# Editing a minibinder against a bacterial EXPERA domain-containing protein

Target sequence: MEAAMGMHLAIDNVTIFWMQILTSAFVCTLVSVWYVWPSLLKISRNSALTLLLFVHVPRYVGMTLLVTGMVDPKLPSEFLSAAAYGDLLEAALALASIFALRSNWRVAIPLVWVTNTWGFLDLLNGLRGVLNLNVPSFNLATFWYVYTFYAPLVLVSHLMIFRILLSKSWKK

Starting binder: KLLMRIFPRIAPIRNEAIKEALKVIRKAIRKAKKSGSKKDKIKDGEKAIDDQQKIAIKALKNVVQAIKEEIAKAQ

Structure prediction before any mutation:
């Protein structure tokens, strides 16, 4: 009993955080390679991009970082604001891109390039902040799951969108 | 280790892309205010989006180049 409790206390929150992120990234990649990508090849480019862009619409939840009492107040406000507003902008861009694709607007594909690149750079900058500040050592409350589950899903979606945009032979 | 070398290079690339994007947006707004017809305003907006695509692709190329350079240093 005592040894099991001591063993449990030896695994710290930061280690669990990164283990969850890596596991989520691995599983999302497997699901994407085995099931999602083959299914996307069967539909039009606009439809495939639309489906993947819907993964990014929930990024407006990033505004939770600005909710008083939700995350550790020791986290720098500059980090929290940049992450929250970057995610909000990406969510808006993703939704606008979806409407542009459904309307067959001439600049829909250019807009998808803007949306995906902005969101990808925002994700990378967020990861830089997480590493520099050691964010998982702070109290994240429920935002923990946004980092450990949703962010890896977002990453895989960004990569698949870039793969579609760079494809020269997509049908339909 | 490798990630700690790459990520400091990301912030300047993103910041430069934001500055360029804001310039394009401001220019598009000024042109739209001067344009007489709705067709001209729509054309101005479409050009702004095309210019934003170029900025986005340039920023992405710069990120890829930074990653390649840091990988080469680690080898």
């Amino acid at each position: 009993m005592e040894a099991a409790m001591g063993m449990h206390l030896a695994i710290d929150n930061v280690t669990i955080f990164w283990m969850q992120i890596l596991t989520s990234a691995f599983v999302c990649t497997l699901v994407s390679v085995w099931y999602v990508w083959p299914s996307l090849l069967k539909i039009s480019r606009n439809s495939a991009l639309t489906l993947l862009l819907f993964v990014h619409v929930p990024r407006y939840v990033g505004m939770t970082l600005l909710v008083t009492g939700m995350v550790d107040p020791k986290l720098p406000s500059e980090f929290l604001s940049a992450a929250a507003y970057g995610d909000l902008l990406e969510a808006a861009l993703a939704l606008a891109s979806i409407f542009a694709l459904r309307s067959n607007w001439r600049v829909a594909i250019p807009l998808v390039w803007v949306t995906n690149t902005w969101g990808f750079l925002d994700l990378l900058n967020g990861l830089r902040g997480v590493l520099n500040l050691n964010v998982p050592s702070f109290n994240l409350a429920t935002f923990w799951y946004v980092y450990t589950f949703y962010a890896p899903l977002v990453l895989v979606s960004h990569l698949m969108i870039f793969r579609i945009l760079l494809s020269k032979s997509w049908k339909k | 280790k490798l990630l700690m070398r790459i990520f400091p290079r990301i912030a300047p690339i993103r910041n430069e892309a934001i500055k360029e994007a804001l310039k394009v947006i401001r220019k598009a707004i000024r042109k739209a205010k001067k344009s007489g017809s709705k067709k001209d305003k729509i054309k101005d907006g479409e050009k702004a989006i095309d210019d934003q695509q170029k900025i986005a692709i340039k920023a992405l190329k710069n990120v890829v180049q930074a990653i390649k350079e840091e990988i080469a240093k680690a080898q």

All structures and effects described here are computed predictions, and none has been checked by experiment.

## E46I

Problem: What happens when isoleucine replaces the binder's Glu46, in helix 2?

Solution: E46I is predicted to weaken binding greatly. Glu46 hydrogen-bonds to target Trp105, rests against Trp105 and Val107, and forms a salt bridge with Arg106. Isoleucine can make neither polar link, which may be why the variant cannot be placed reliably. The starting design remains the parent, the best so far.

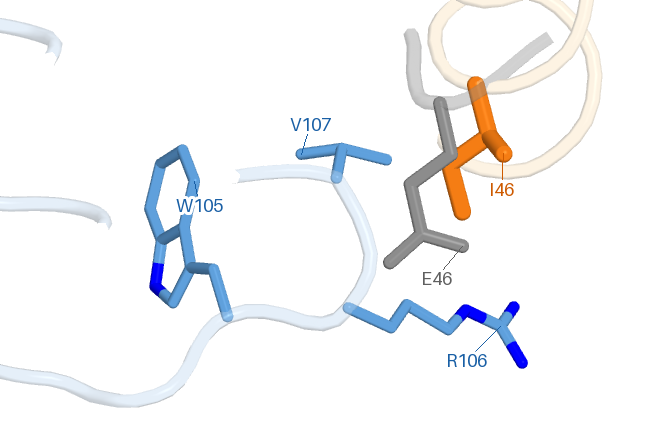
E46I beside target Trp105, Arg106 and Val107, with the old side chain gray, the new one orange and target residues blue. Each close-up shows one of several predicted models, with close polar atoms joined by dashes; the text goes by what most predictions agree on, which may be fewer bonds.

## Q53L

Problem: Can leucine stand in for Gln53 in helix 2?

Solution: Q53L comes out far behind in the prediction and is dropped. Gln53 lies against target Pro110 and Trp113, whereas the variant's placement is uncertain. These contacts do not explain the preference for glutamine.

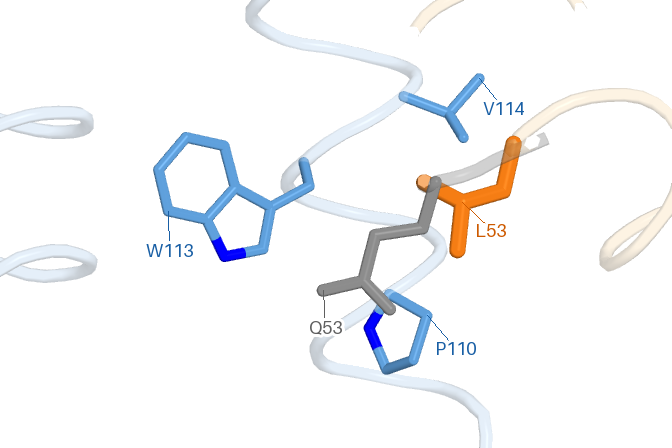
Q53L with target Pro110, Trp113 and Val114.

## F7L

Problem: How does leucine compare with Phe7 in the binder's helix 1?

Solution: Predicted affinity is higher with F7L, which becomes the parent. Leu7 keeps the ring's contacts with target Leu124, Leu127 and Arg128 but gives up Leu131. Meanwhile, binder Leu60 trades target Phe120 for Trp113 and Thr117, suggesting that the smaller side chain lets the binder settle differently.

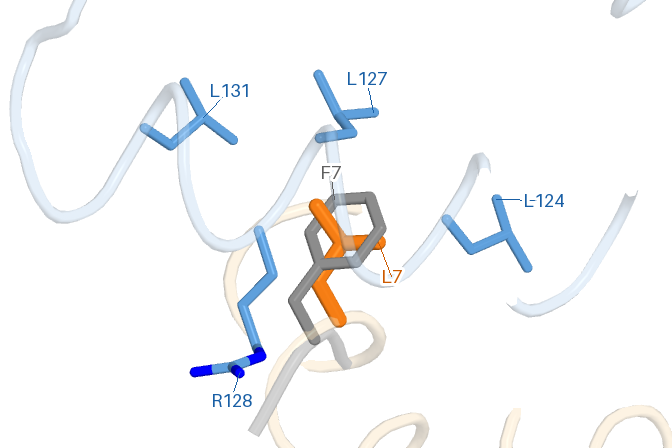
F7L among target Leu124, Leu127, Arg128 and Leu131.

## I49W and A56N

Problem: What follows from enlarging both Ile49 and Ala56 in helix 2?

Solution: I49W with A56N sharply lowers predicted affinity, so the parent stays. Ile49 nestles among target Trp105, Val107, Pro110 and Leu111, and Ala56 meets target Thr117. The variant finds no dependable binding position. Crowding is plausible, but neither edit can be singled out.

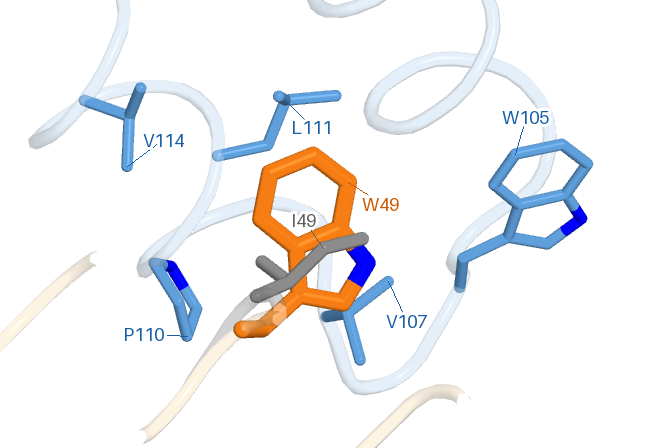
I49W with target Trp105, Val107, Pro110, Leu111 and Val114.

## A56T

Problem: What does threonine do in place of binder Ala56?

Solution: A56T is predicted to weaken binding severely and is discarded. The parent's small methyl group sits against target Thr117, and the variant yields no trustworthy arrangement. There may be no room for a branched side chain.

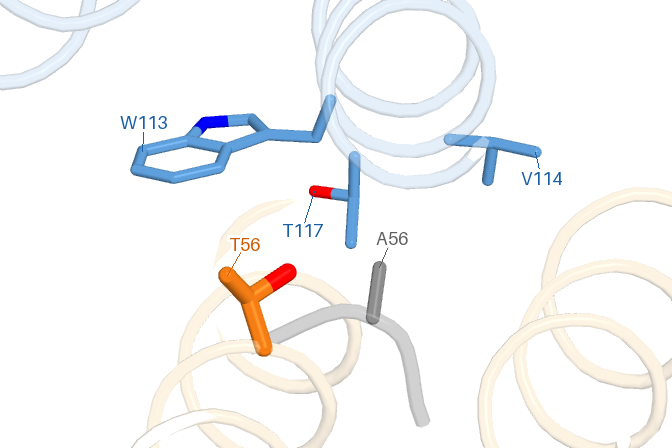
A56T near target Trp113, Val114 and Thr117.

## L7V

Problem: What if the binder's Leu7 shrinks to valine?

Solution: L7V falls far behind in the prediction, so leucine stays. Valine still touches target Leu127 and Arg128 but misses Leu124, and binder Leu60 loses target Trp113 and Thr117. Leucine seems to offer enough reach without phenylalanine's bulk.

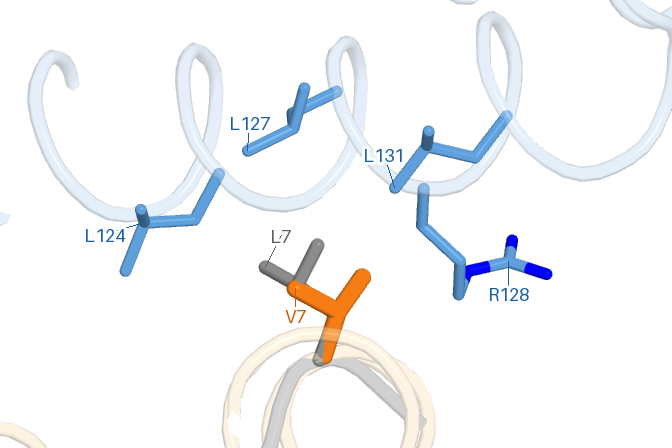
L7V among target Leu124, Leu127, Arg128 and Leu131.

## R14Q and I49L

Problem: How does the binder fare with glutamine at 14 in helix 1 and leucine at 49?

Solution: With R14Q and I49L, predicted affinity is much lower, and neither is kept. Gln14 retains target Trp118 and Leu121 but loses Asn125 and arginine's salt bridge to Asp122. Leu49 holds target Trp105 and Val107 but lets go of Pro110 and Leu111. Either set of losses could be responsible.

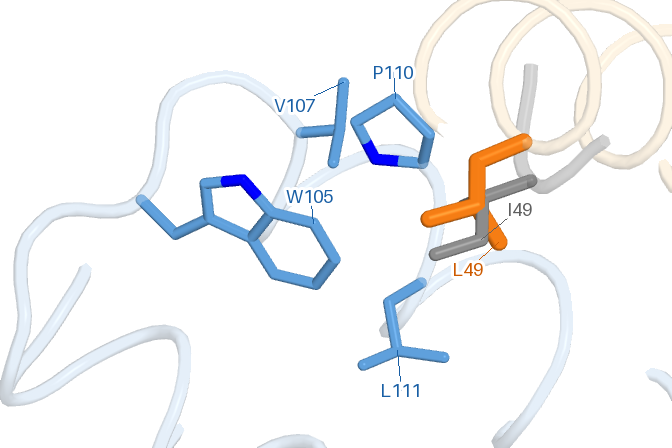
I49L with target Trp105, Val107, Pro110 and Leu111.

## L60S

Problem: Does serine suit the place of Leu60 in helix 2?

Solution: L60S is predicted to weaken binding and is set aside. Leucine presses against target Trp113, Thr117 and Phe162, which serine only grazes. This largely nonpolar patch probably prefers a hydrophobic partner.

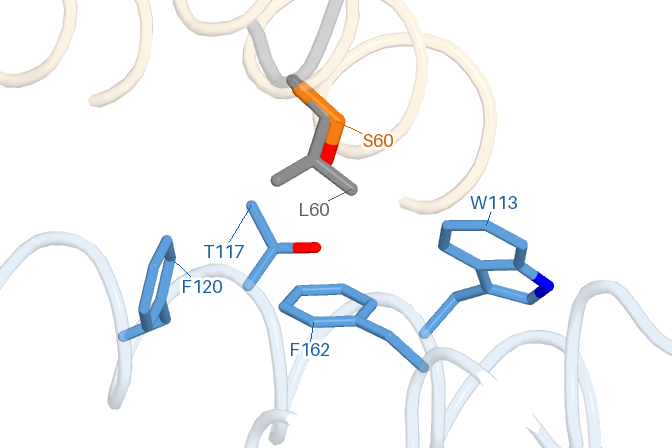
L60S facing target Trp113, Thr117, Phe120 and Phe162.

## A59M

Problem: What comes of extending Ala59, in helix 2, to methionine?

Solution: A59M comes out far behind in the prediction, and the parent stands. Alanine scarcely reaches target Leu121, whereas methionine engages it and Thr117. Binder Val63 also gains target Leu121, but binder Leu60 loses target Trp113 and Thr117. The added bulk may make new contacts by disturbing a better fit.

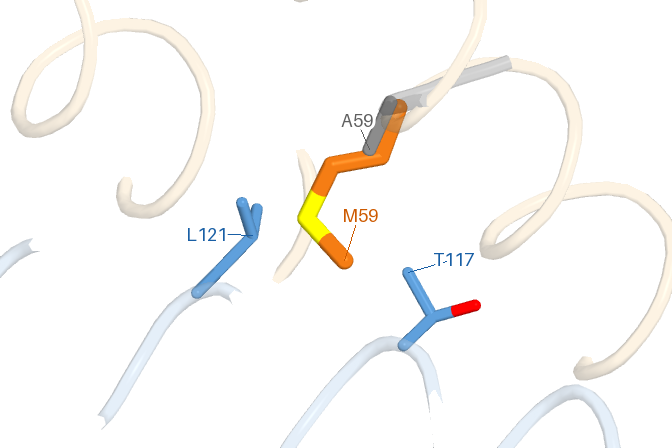
A59M beside target Thr117 and Leu121.

## L7K and I10L

Problem: How do lysine at 7 and leucine at 10 perform in helix 1?

Solution: L7K with I10L gives far lower predicted affinity and is not carried forward. Both parent residues touch target Leu124, and Leu7 also meets target Leu127 and Arg128. The variant cannot be positioned with confidence. A positive charge near those leucines and the arginine may be unfavorable, though I10L could contribute too.

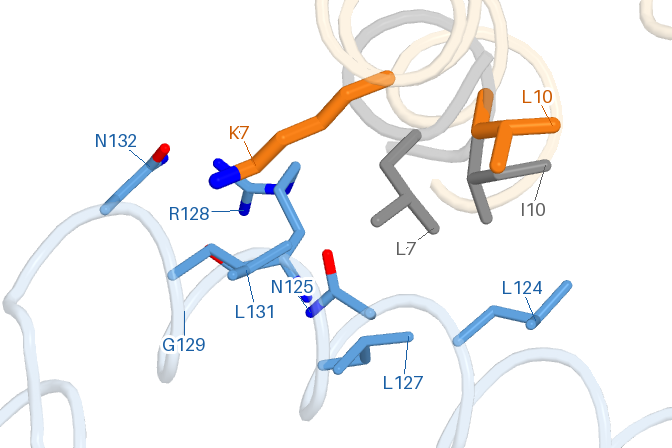
L7K and I10L laid onto the parent's pose, near target residues including Leu124, Leu127, Arg128 and Leu131.

## Q52L and L60V

Problem: What is the effect of leucine at 52 and valine at 60 in helix 2?

Solution: Together, Q52L and L60V are predicted to strengthen binding, making this variant the parent. Leu52 only brushes target Val114, which Gln52 lay against. Val60 keeps target Thr117 and Phe162 but loses Trp113, and binder Arg14 loses its salt bridge to target Asp122. The contacts do not explain the gain, and neither edit can be credited alone.

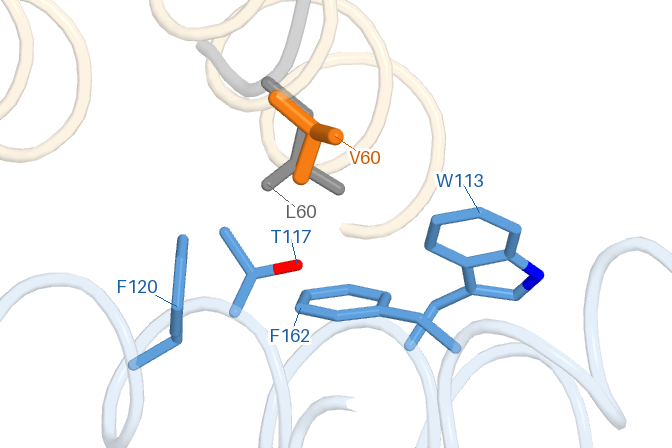
L60V facing target Trp113, Thr117, Phe120 and Phe162.

## P8D

Problem: What happens when aspartate replaces Pro8 in helix 1?

Solution: P8D comes out far ahead in the prediction and joins the parent. Proline hardly contacts target Arg128, whereas aspartate forms a salt bridge with it. Binder Leu3 gains target Leu131, and binder Met4 gains target Arg128. Charge pairing probably helps, and removing proline may also steady the helix.

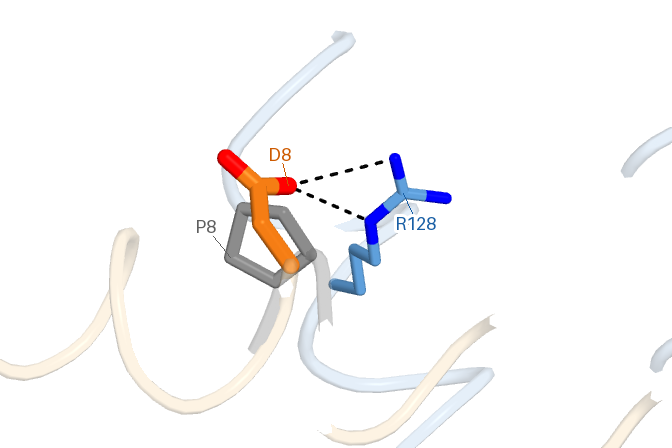
P8D beside target Arg128.

## S35T

Problem: How does threonine compare with Ser35 in the binder's loop?

Solution: S35T leaves predicted affinity about the same and is not adopted. Neither side chain makes lasting contact with the target.

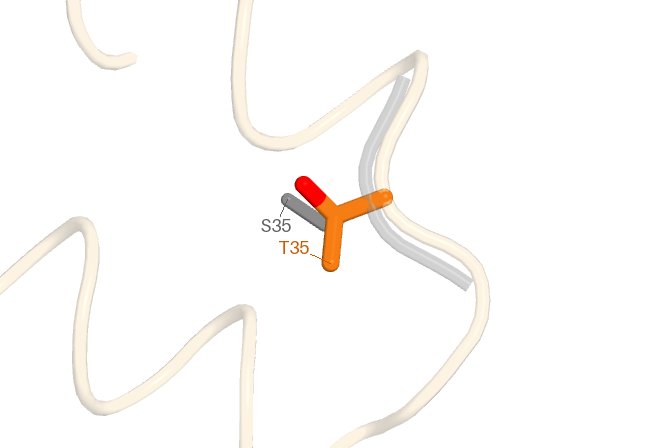
S35T, with no target residue close enough to draw.

## K47D

Problem: What does reversing the charge of Lys47 in helix 2 do?

Solution: K47D is roughly level with the parent in the prediction, so lysine stays. Lys47 has no consistent partner on the target, and aspartate merely skims target Arg106, apparently too lightly to matter.

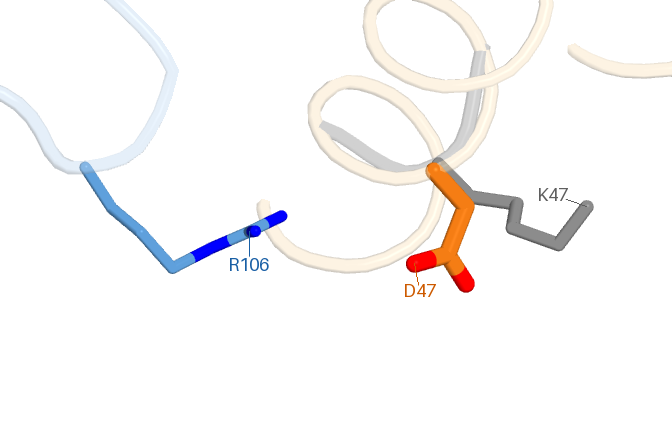
K47D near target Arg106.

## I49Y

Problem: How does tyrosine fare in place of binder Ile49?

Solution: Predicted affinity is lower with I49Y, and isoleucine remains. Tyrosine keeps target Val107 and Leu111 but loses Trp105 and Pro110. Binder Glu46 also loses its hydrogen bond and packing with target Trp105. Farther away, binder Ala56 gains target Trp113 while binder Leu3 loses target Leu127. The ring seems to fit this cluster less well and to unsettle its neighbors.

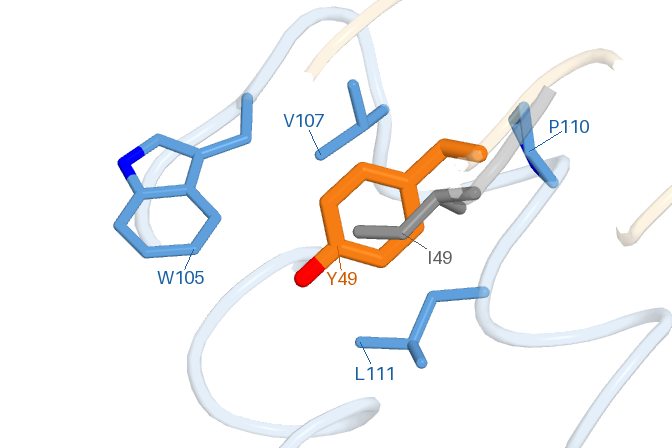
I49Y with target Trp105, Val107, Pro110 and Leu111.

## D44I and K47D

Problem: What if isoleucine at 44 accompanies aspartate at 47 in helix 2?

Solution: D44I with K47D makes little difference to predicted binding, and the parent is retained. Position 44 stays off the interface, while Asp47 again only grazes target Arg106.

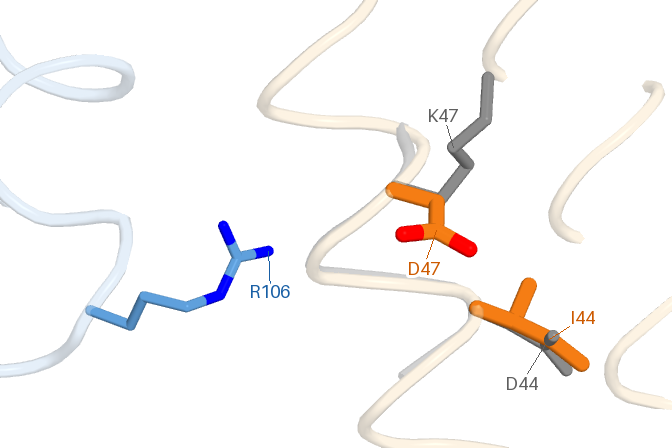
K47D and D44I, with target Arg106.

## D44I

Problem: What does isoleucine at binder position 44 do alone?

Solution: With D44I, predicted affinity is essentially unchanged, and the edit is left out. Neither aspartate nor isoleucine engages the target steadily, which probably explains the indifference.

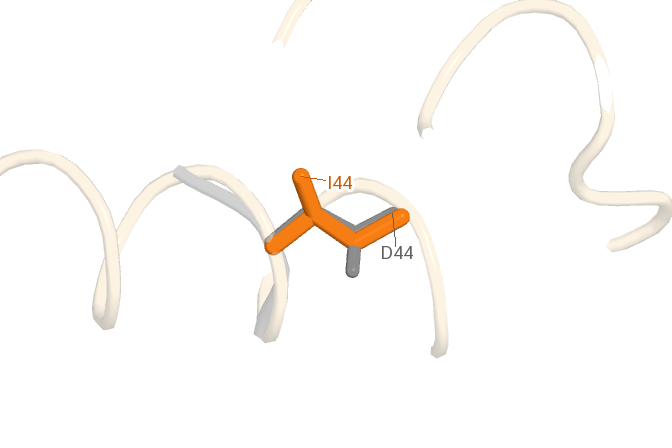
D44I, with no target residue near enough to show.

## F7L, P8D, Q52L and L60V together

The best design overall carries these four edits. It comes out far ahead of the starting binder in the prediction, and its interface is modelled with confidence.

Final binder: KLLMRILDRIAPIRNEAIKEALKVIRKAIRKAKKSGSKKDKIKDGEKAIDDLQKIAIKAVKNVVQAIKEEIAKAQ

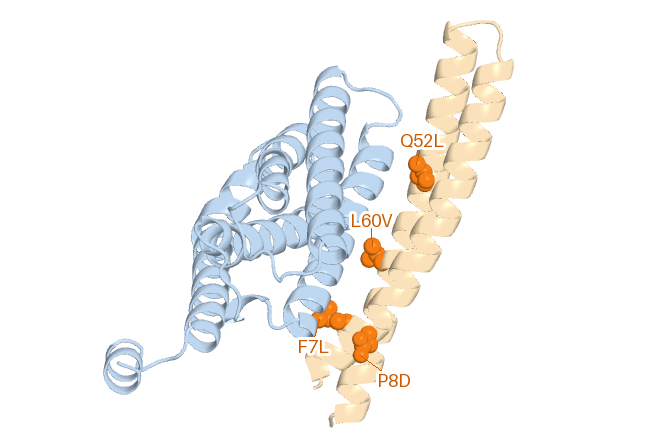
The final complex, with the target pale blue, the binder pale orange and side chains that differ from the start as orange spheres.

## What this target wants from a binder

Along helix 1, the predictions favor hydrophobic side chains at 3, 4, 7 and 10 against target Leu124, Leu127 and Leu131. Leucine is preferred at 7 over phenylalanine or valine, with aspartate at 8 to pair with target Arg128. Binder Arg14 and Ile18 cover target Leu121, Asn125 and Trp118.

Along helix 2, they favor Glu46, which joins binder Asp50 in pairing with target Arg106, and Ile49 in the cluster around target Trp105 and Pro110. They also favor glutamine at 53, small alanines at 56 and 59, and a nonpolar residue at 60 facing target Thr117 and Phe162.

The changes to avoid, by these predictions, are hydrophobic replacements at 46 or 53, aromatic rings at 49, extra bulk at 56 or 59, and serine at 60.